Researcher: How does a helical minibinder grip a surface where exposed leucines lie beside loops rich in cysteine and glycine, with charged residues scattered around them? That is the problem at this site on the small subunit of carbon-monoxide dehydrogenase from Thermoprotei.

The target sequence: MRTSFKLNGSQVHVEVEDNETLLETLRERLETPSPKGACTQGVCGLCTVLINGQPIKSCLVLTGELEGDEVITLEGLERDELMKVIKESFVSNNGFQCGFCTSAFLLRSYSLLRNVRPKNRDEIRAGLAGVLCRCTGYKSIVDSVEEAASKVKGDNE

The starting binder, 87 residues long: GLSPRDVLREIARIYRRNGLSEREVRRLLREVIRDVREMMRHEEYSENMIKELYIMEGFREFLKVSKDRRHMRRASREMRRLDRRVQ

In silico complex, binder last:
Amino acid sequence: MRTSFKLNGSQVHVEVEDNETLLETLRERLETPSPKGACTQGVCGLCTVLINGQPIKSCLVLTGELEGDEVITLEGLERDELMKVIKESFVSNNGFQCGFCTSAFLLRSYSLLRNVRPKNRDEIRAGLAGVLCRCTGYKSIVDSVEEAASKVKGDNE
Amino acid sequence: GLSPRDVLREIARIYRRNGLSEREVRRLLREVIRDVREMMRHEEYSENMIKELYIMEGFREFLKVSKDRRHMRRASREMRRLDRRVQ
Repeated sequence: MRTSFKLNGSQVHVEVEDNETLLETLRERLETPSPKGACTQGVCGLCTVLINGQPIKSCLVLTGELEGDEVITLEGLERDELMKVIKESFVSNNGFQCGFCTSAFLLRSYSLLRNVRPKNRDEIRAGLAGVLCRCTGYKSIVDSVEEAASKVKGDNE
Repeated sequence: GLSPRDVLREIARIYRRNGLSEREVRRLLREVIRDVREMMRHEEYSENMIKELYIMEGFREFLKVSKDRRHMRRASREMRRLDRRVQ
């Protein structure tokens, strides 16, 4: 079947199987490898992308359903100023303990801080839900997101 | 929250709503449980990890057998809703 959607700011047109997941399409047809394959190696949620600004596991999405939607992956944010702040805050707080999970946490952090301003650490934890990683106990990542949030709000308070 | 067994019951309900017979539901759930158990032989997984693995494997197994695009689309939405509930 044929469909089209916006990927990282550019319109794409693809012909896919009816049962093809967005994860498969991104990695195998569109050379977009930051979302990683199915939950193996004791981790989950690594296929996370943003669809219309919301973090969604791309392995649970059929590509043929994406008509006119916007998909953002980590590749599409390489020059984004908010993502730059998030990455710097992760470095400062040792949030990069497991490189394997990093792209999923960065995208969830980006979605949280772009769409909602967290009022407290519980809202940060809720925004990061859906990525399961063995390498960290969330504290460093929550600290990283909290710092990034303060830098964004500090400019316009 | 939902236990791992609760998640499997929800997946069964999703399968039934999306065109699978009770025999097919039981067969696919056995496959999902087997696949996740195989992953667990090499790693100890938290209860939350097990729940999410069931959902992802449950959808993967469904896509192997479903022939109706409307059922696939609805199952995709229902699996994503279930995934949010277990987060």

Modeller: Helix 3 of the binder runs from the target's C39–C44 loop across its L60 and L62, while helix 4 reaches its D18, K57 and E65. Every structure and outcome here is a prediction, with no experiment behind it. Each variant is compared with the best design so far, the reference.

Researcher: What does F59L do in helix 3?

Modeller: Predicted binding is improved, and this becomes the reference. Phenylalanine touches target L60 and L62, whereas leucine keeps only L60. Binder M49 gains target V43, and binder R73 and S76 gain hydrogen bonds to the target's G64 backbone and E65, although binder M56 loses target C44 and C59. The benefit may come from this resettling more than from leucine itself.

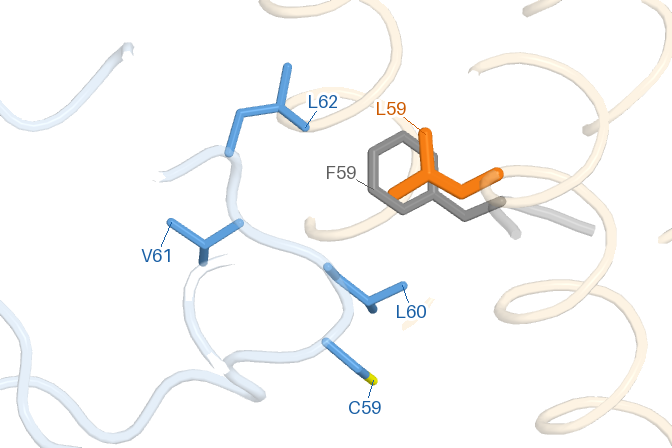
F59L beside target C59, L60, V61 and L62, with the old side chain gray, the new one orange and target residues blue. Throughout, dashed lines are the polar contacts of just the one model drawn; the description keeps to bonds found in a majority of the models.

Researcher: And R69Q, in helix 4?

Modeller: The predicted effect is negative. Glutamine still touches target M1, but it cannot form arginine's salt bridge with target D18. Giving up that pairing with nothing in exchange probably explains the cost.

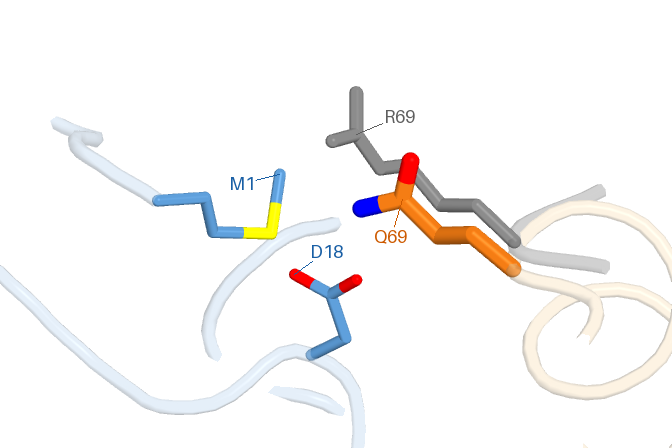
R69Q with target M1 and D18.

Researcher: How does E52Y fare in helix 3?

Modeller: It is predicted to be very harmful. Glutamate lies against target C44 and pairs with target K57, and with tyrosine the binder has no reliable placement. A rigid ring may be too bulky beside these cysteines, though there are no new contacts to confirm that.

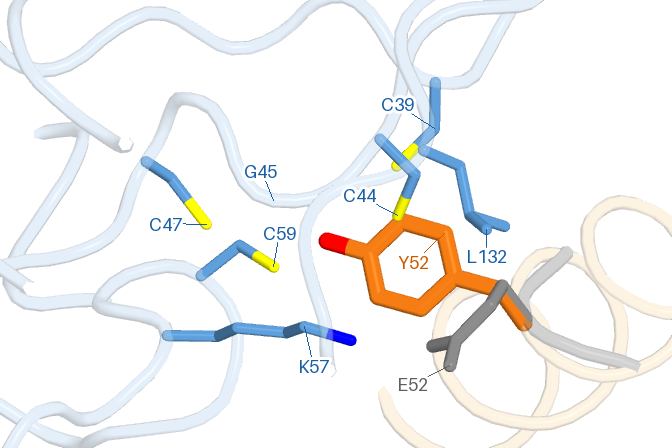
E52Y laid onto the earlier design's pose, near target C39, C44, K57, C59 and L132.

Researcher: What about S76R in helix 4?

Modeller: Predicted binding is sharply reduced. Serine sits against target L62 and hydrogen-bonds to the target's L60 backbone and E65. The arginine variant finds no dependable docking position, which suggests too little room for a long side chain, even with an acid nearby.

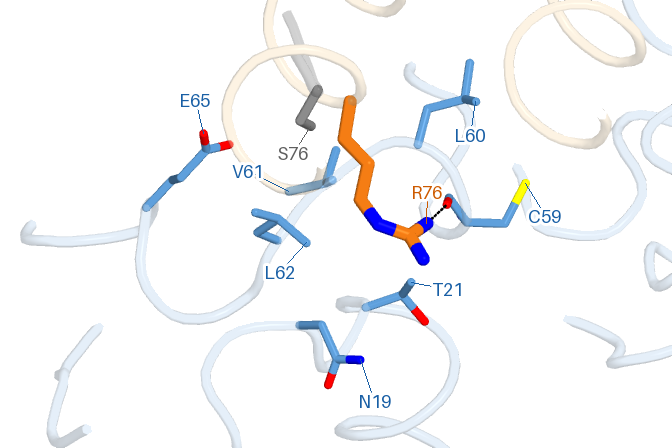
S76R among target residues including L60, V61, L62 and E65.

Researcher: Suppose S46E+E52D+R80E are made together.

Modeller: The predicted effect is strongly negative. Binder position 46 has no consistent contact either way, and D52 keeps the glutamate's partners. Binder R80, however, touches target L60 and V61, bonds to the L60 backbone and pairs with E65, while E80 only meets target I56. Binder R73 and R77 now pair with E65, but the hydrogen bonds from R73 to G64 and S76 to E65 go. The charge reversal at 80 is the likeliest cause, though it is not isolated.

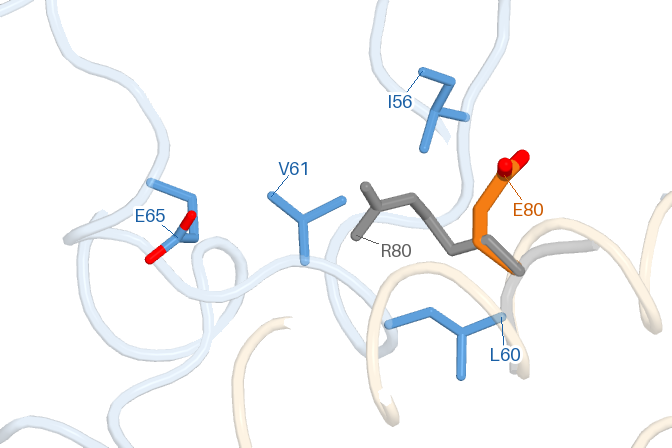
R80E with target I56, L60, V61 and E65.

Researcher: And M72H+R80W+D83W, all in helix 4?

Modeller: These are predicted to be very harmful, leaving the binding arrangement uncertain. In the reference, binder M72 rests against target D18 and N19, while binder R80 and D83 flank target L60 and form salt bridges with E65 and K57 respectively. Tryptophans supply neither charge and may crowd the surface, but the blame cannot be divided among the changes.

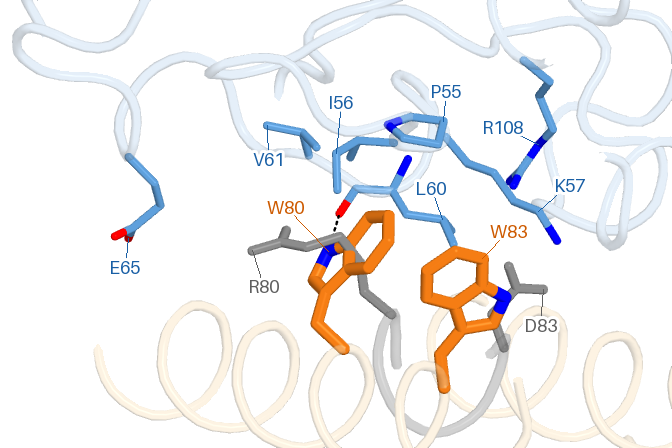
R80W and D83W near target residues including K57, L60, V61 and E65.

Researcher: What comes of E43R+E52M+S76A?

Modeller: The predicted effect is positive, so all three join F59L in the reference. In the binder's loop, E43 only grazes target G42, whereas R43 touches target Q41 and bonds to its backbone, despite the like charge of target R134 nearby. Binder M52 gives up the K57 salt bridge but lies against target C44, G130 and L132, a patch that should suit a flexible nonpolar chain. Binder A76 keeps target L62 without serine's hydrogen bonds, and binder M56 regains target C59. No single change can be given the credit.

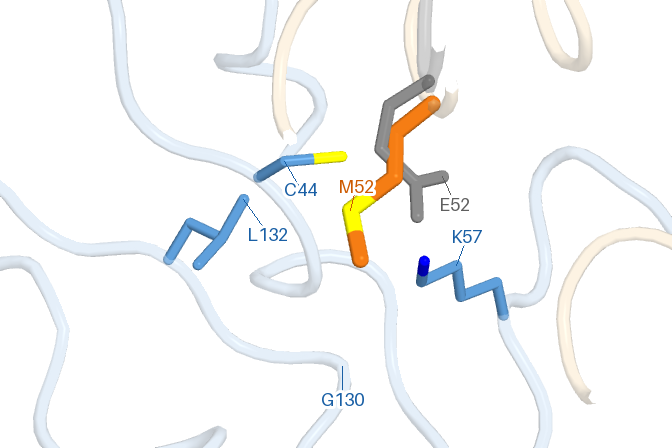
E52M with target C44, K57, G130 and L132.

Researcher: Does N48Q in helix 3 matter?

Modeller: Predicted binding is unchanged, so the reference stays. The longer glutamine reaches target L132, which asparagine only brushes, while binder M56 loses target C59. These small shifts may cancel out.

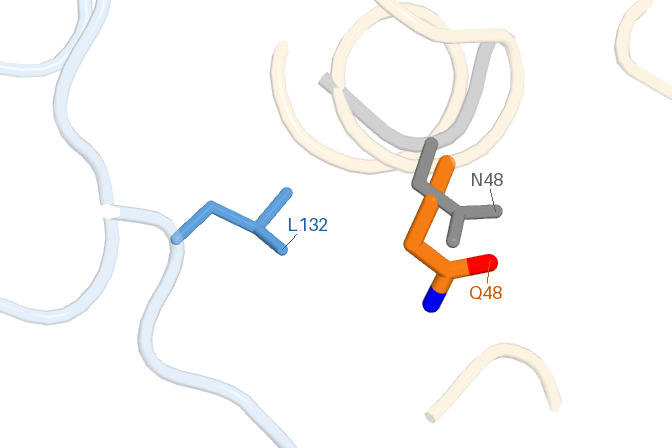
N48Q beside target L132.

Researcher: How about I55L+L63K+Q87S?

Modeller: Predicted binding is greatly reduced. Binder I55 rests on target L60, which L55 hardly reaches. Binder K63 stays with target N19 but loses the leucine's contact with target L62. At the binder's end, S87 only skims target G130, where glutamine covers A129 and G130, and binder M56 also loses target C59. Thinner packing in several places plausibly adds up.

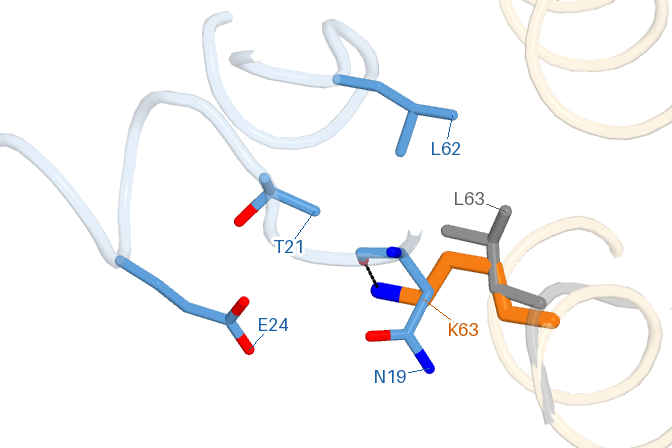
L63K with target N19, T21, E24 and L62.

Researcher: What happens with R43S in the loop?

Modeller: It is predicted to be harmless, though no gain. Serine trades arginine's contacts with target Q41 for a hydrogen bond to target R134 and removes the clash of like charges. Either polar arrangement seems adequate, so arginine is probably not essential to the earlier improvement.

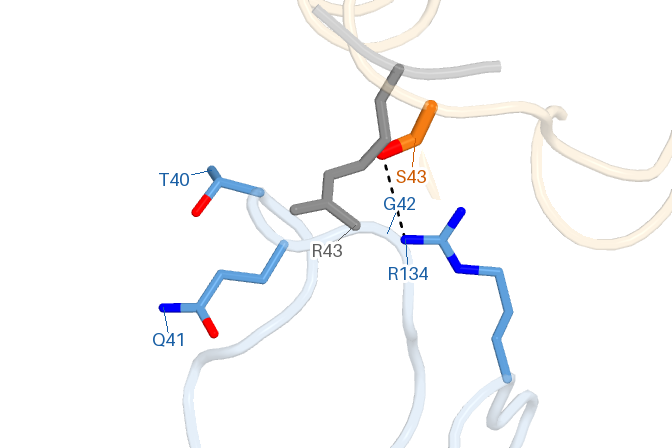
R43S with target T40, Q41, G42 and R134.

Researcher: And L59F, which restores the starting residue?

Modeller: The predicted effect is neutral, and leucine stays. Phenylalanine keeps target L60 and recovers L62. Leucine's earlier advantage therefore seems to depend on the surrounding residues, since either side chain serves in this background.

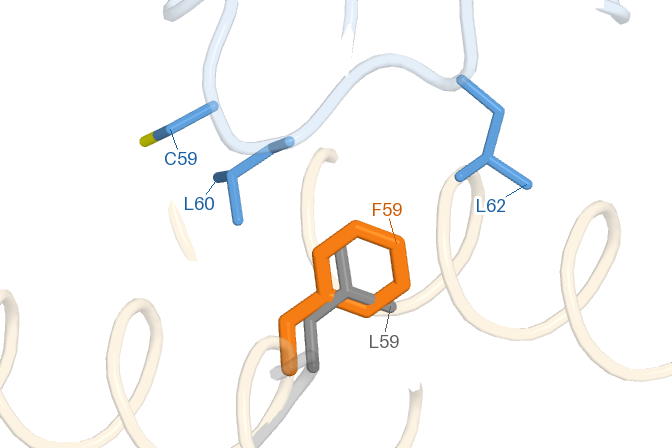
L59F with target C59, L60 and L62.

Researcher: What does L63I do in helix 3?

Modeller: Predicted binding stays about the same. Isoleucine touches target N19 and L62 as leucine does, and its backbone still hydrogen-bonds to N19. Similar size and nonpolar character apparently suffice.

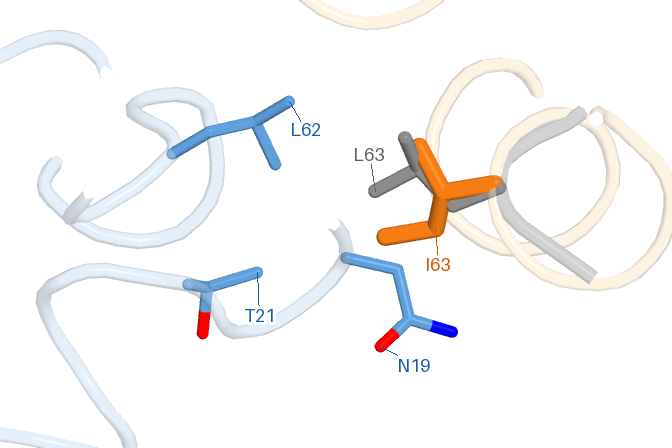
L63I with target N19, T21 and L62.

Researcher: And I50V in the same helix?

Modeller: This is predicted to be harmless, without helping. Neither side chain has a lasting contact with the target, so trimming it probably leaves the interface undisturbed.

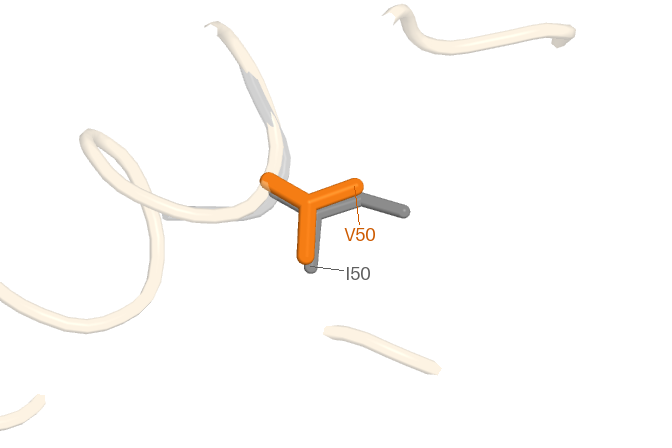
I50V, with no target residue close enough to be drawn.

Researcher: What is the effect of M56W, also in helix 3?

Modeller: The predicted effect is strongly negative. Methionine fits against target C39 and C59, while tryptophan keeps C59 but swaps C39 for G42. Binder M39, R43 and Y45 lose their packing against target T40, Q41 and G42 respectively. The large ring seems to pry that part of the binder off the target's loop.

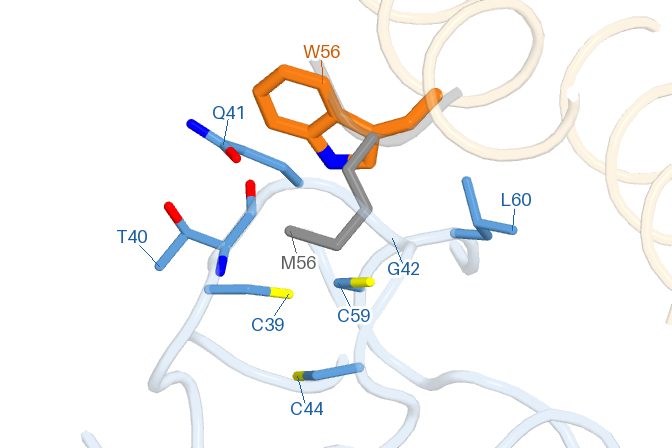
M56W among target residues including C39, G42, C44 and C59.

Researcher: How do N48V+M56D+Q87E fare?

Modeller: Predicted binding is severely reduced, and no trustworthy complex emerges. In the reference, binder N48 brushes target L132, Q87 covers target A129 and G130, and M56 meets the target cysteines. Putting a short, charged aspartate into that largely nonpolar spot is the main suspect, but the other changes may contribute.

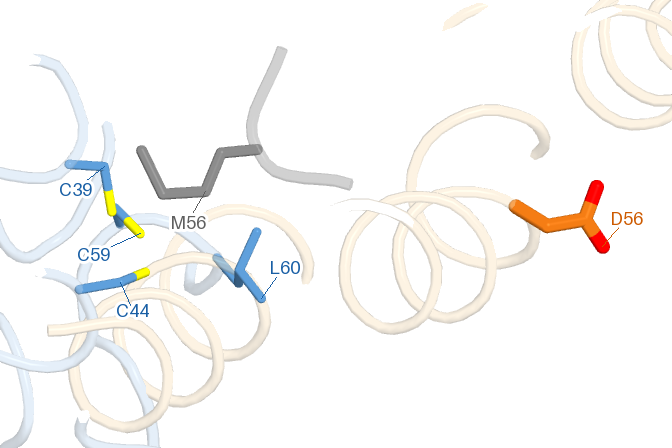
M56D laid onto the earlier design's pose, near target C39, C44, C59 and L60.

Researcher: What about R73I in helix 4?

Modeller: Predicted binding is essentially unchanged, so arginine is retained. Isoleucine still touches target E65 but cannot hydrogen-bond to the target's G64 backbone, and binder R69 loses its salt bridge with target D18. Neither polar link appears indispensable in this background.

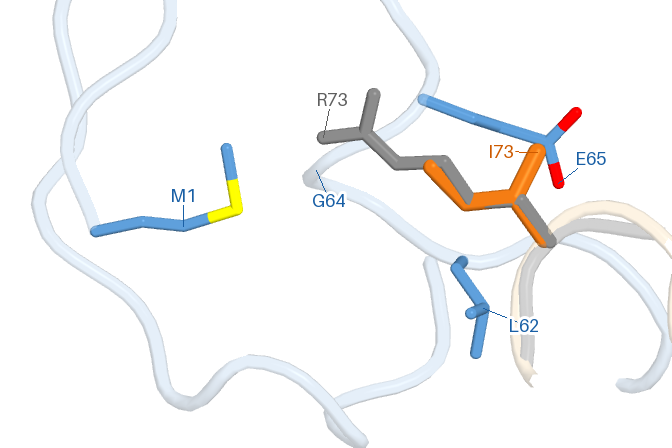
R73I with target M1, L62, G64 and E65.

Researcher: And L59I+L63F+R73D together?

Modeller: They are predicted to be very harmful. Binder I59 only grazes target C59 and L60, where leucine sits firmly against L60. Binder F63 keeps target L62 and the backbone bond to N19, but its packing shifts from N19 to T21. Binder D73 loses the G64 bond and barely reaches target L62 and E65, whose like charge may repel it. Binder M56 also loses target C59, and R69 loses target D18. Any of the changes could be driving this loosening.

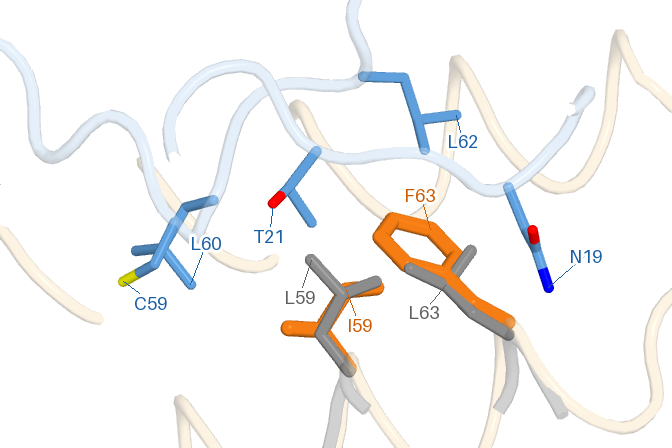
L63F and L59I with target N19, T21, C59, L60 and L62.

Researcher: What does R69Y do in helix 4?

Modeller: The predicted effect is neutral, and the reference stands. Tyrosine lacks the salt bridge but still touches target M1 and D18, adds L62 and G64, and hydrogen-bonds to the backbone of G64 and E65. Binder R73 loses its own bond to G64. Unlike glutamine, tyrosine seems to make up for the missing charge with new contacts.

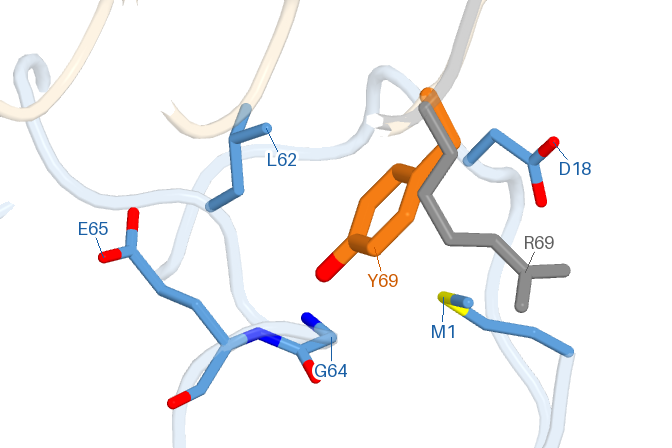
R69Y with target M1, D18, L62, G64 and E65.

Researcher: Which design is best overall?

Modeller: The one carrying E43R+E52M+F59L+S76A. Its predicted binding is greatly improved over the start, and its interface is modelled with confidence.

Its sequence: GLSPRDVLREIARIYRRNGLSEREVRRLLREVIRDVREMMRHREYSENMIKMLYIMEGLREFLKVSKDRRHMRRAAREMRRLDRRVQ

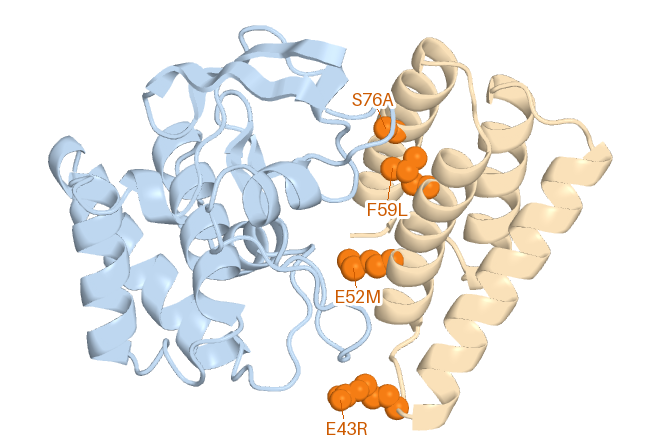
The final complex, with the target pale blue, the binder pale orange and side chains that differ from the start as orange spheres.

Researcher: So what does this target want from a binder?

Modeller: The predictions favor a nonpolar face on helix 3. Flexible methionines at binder positions 49, 52 and 56 fit around the target's cysteines and L132. Target L60 and L62 are covered by isoleucine at binder 55, leucine or phenylalanine at 59, leucine or isoleucine at 63, and a small residue at 76.

Around that core, they favor keeping binder R80 and D83 opposite target E65 and K57, and Q87 against target A129 and G130, though these are only changed in combinations. Binder position 69 takes arginine or tyrosine better than glutamine, while 43, 48, 50 and 73 each allow some substitution.

The clearest things to avoid are large rings at binder 52 or 56 and arginine at 76. With less certainty, the predictions also disfavor acids at 56, 73 or 80, and changes that pull nonpolar side chains away from the target's exposed leucines.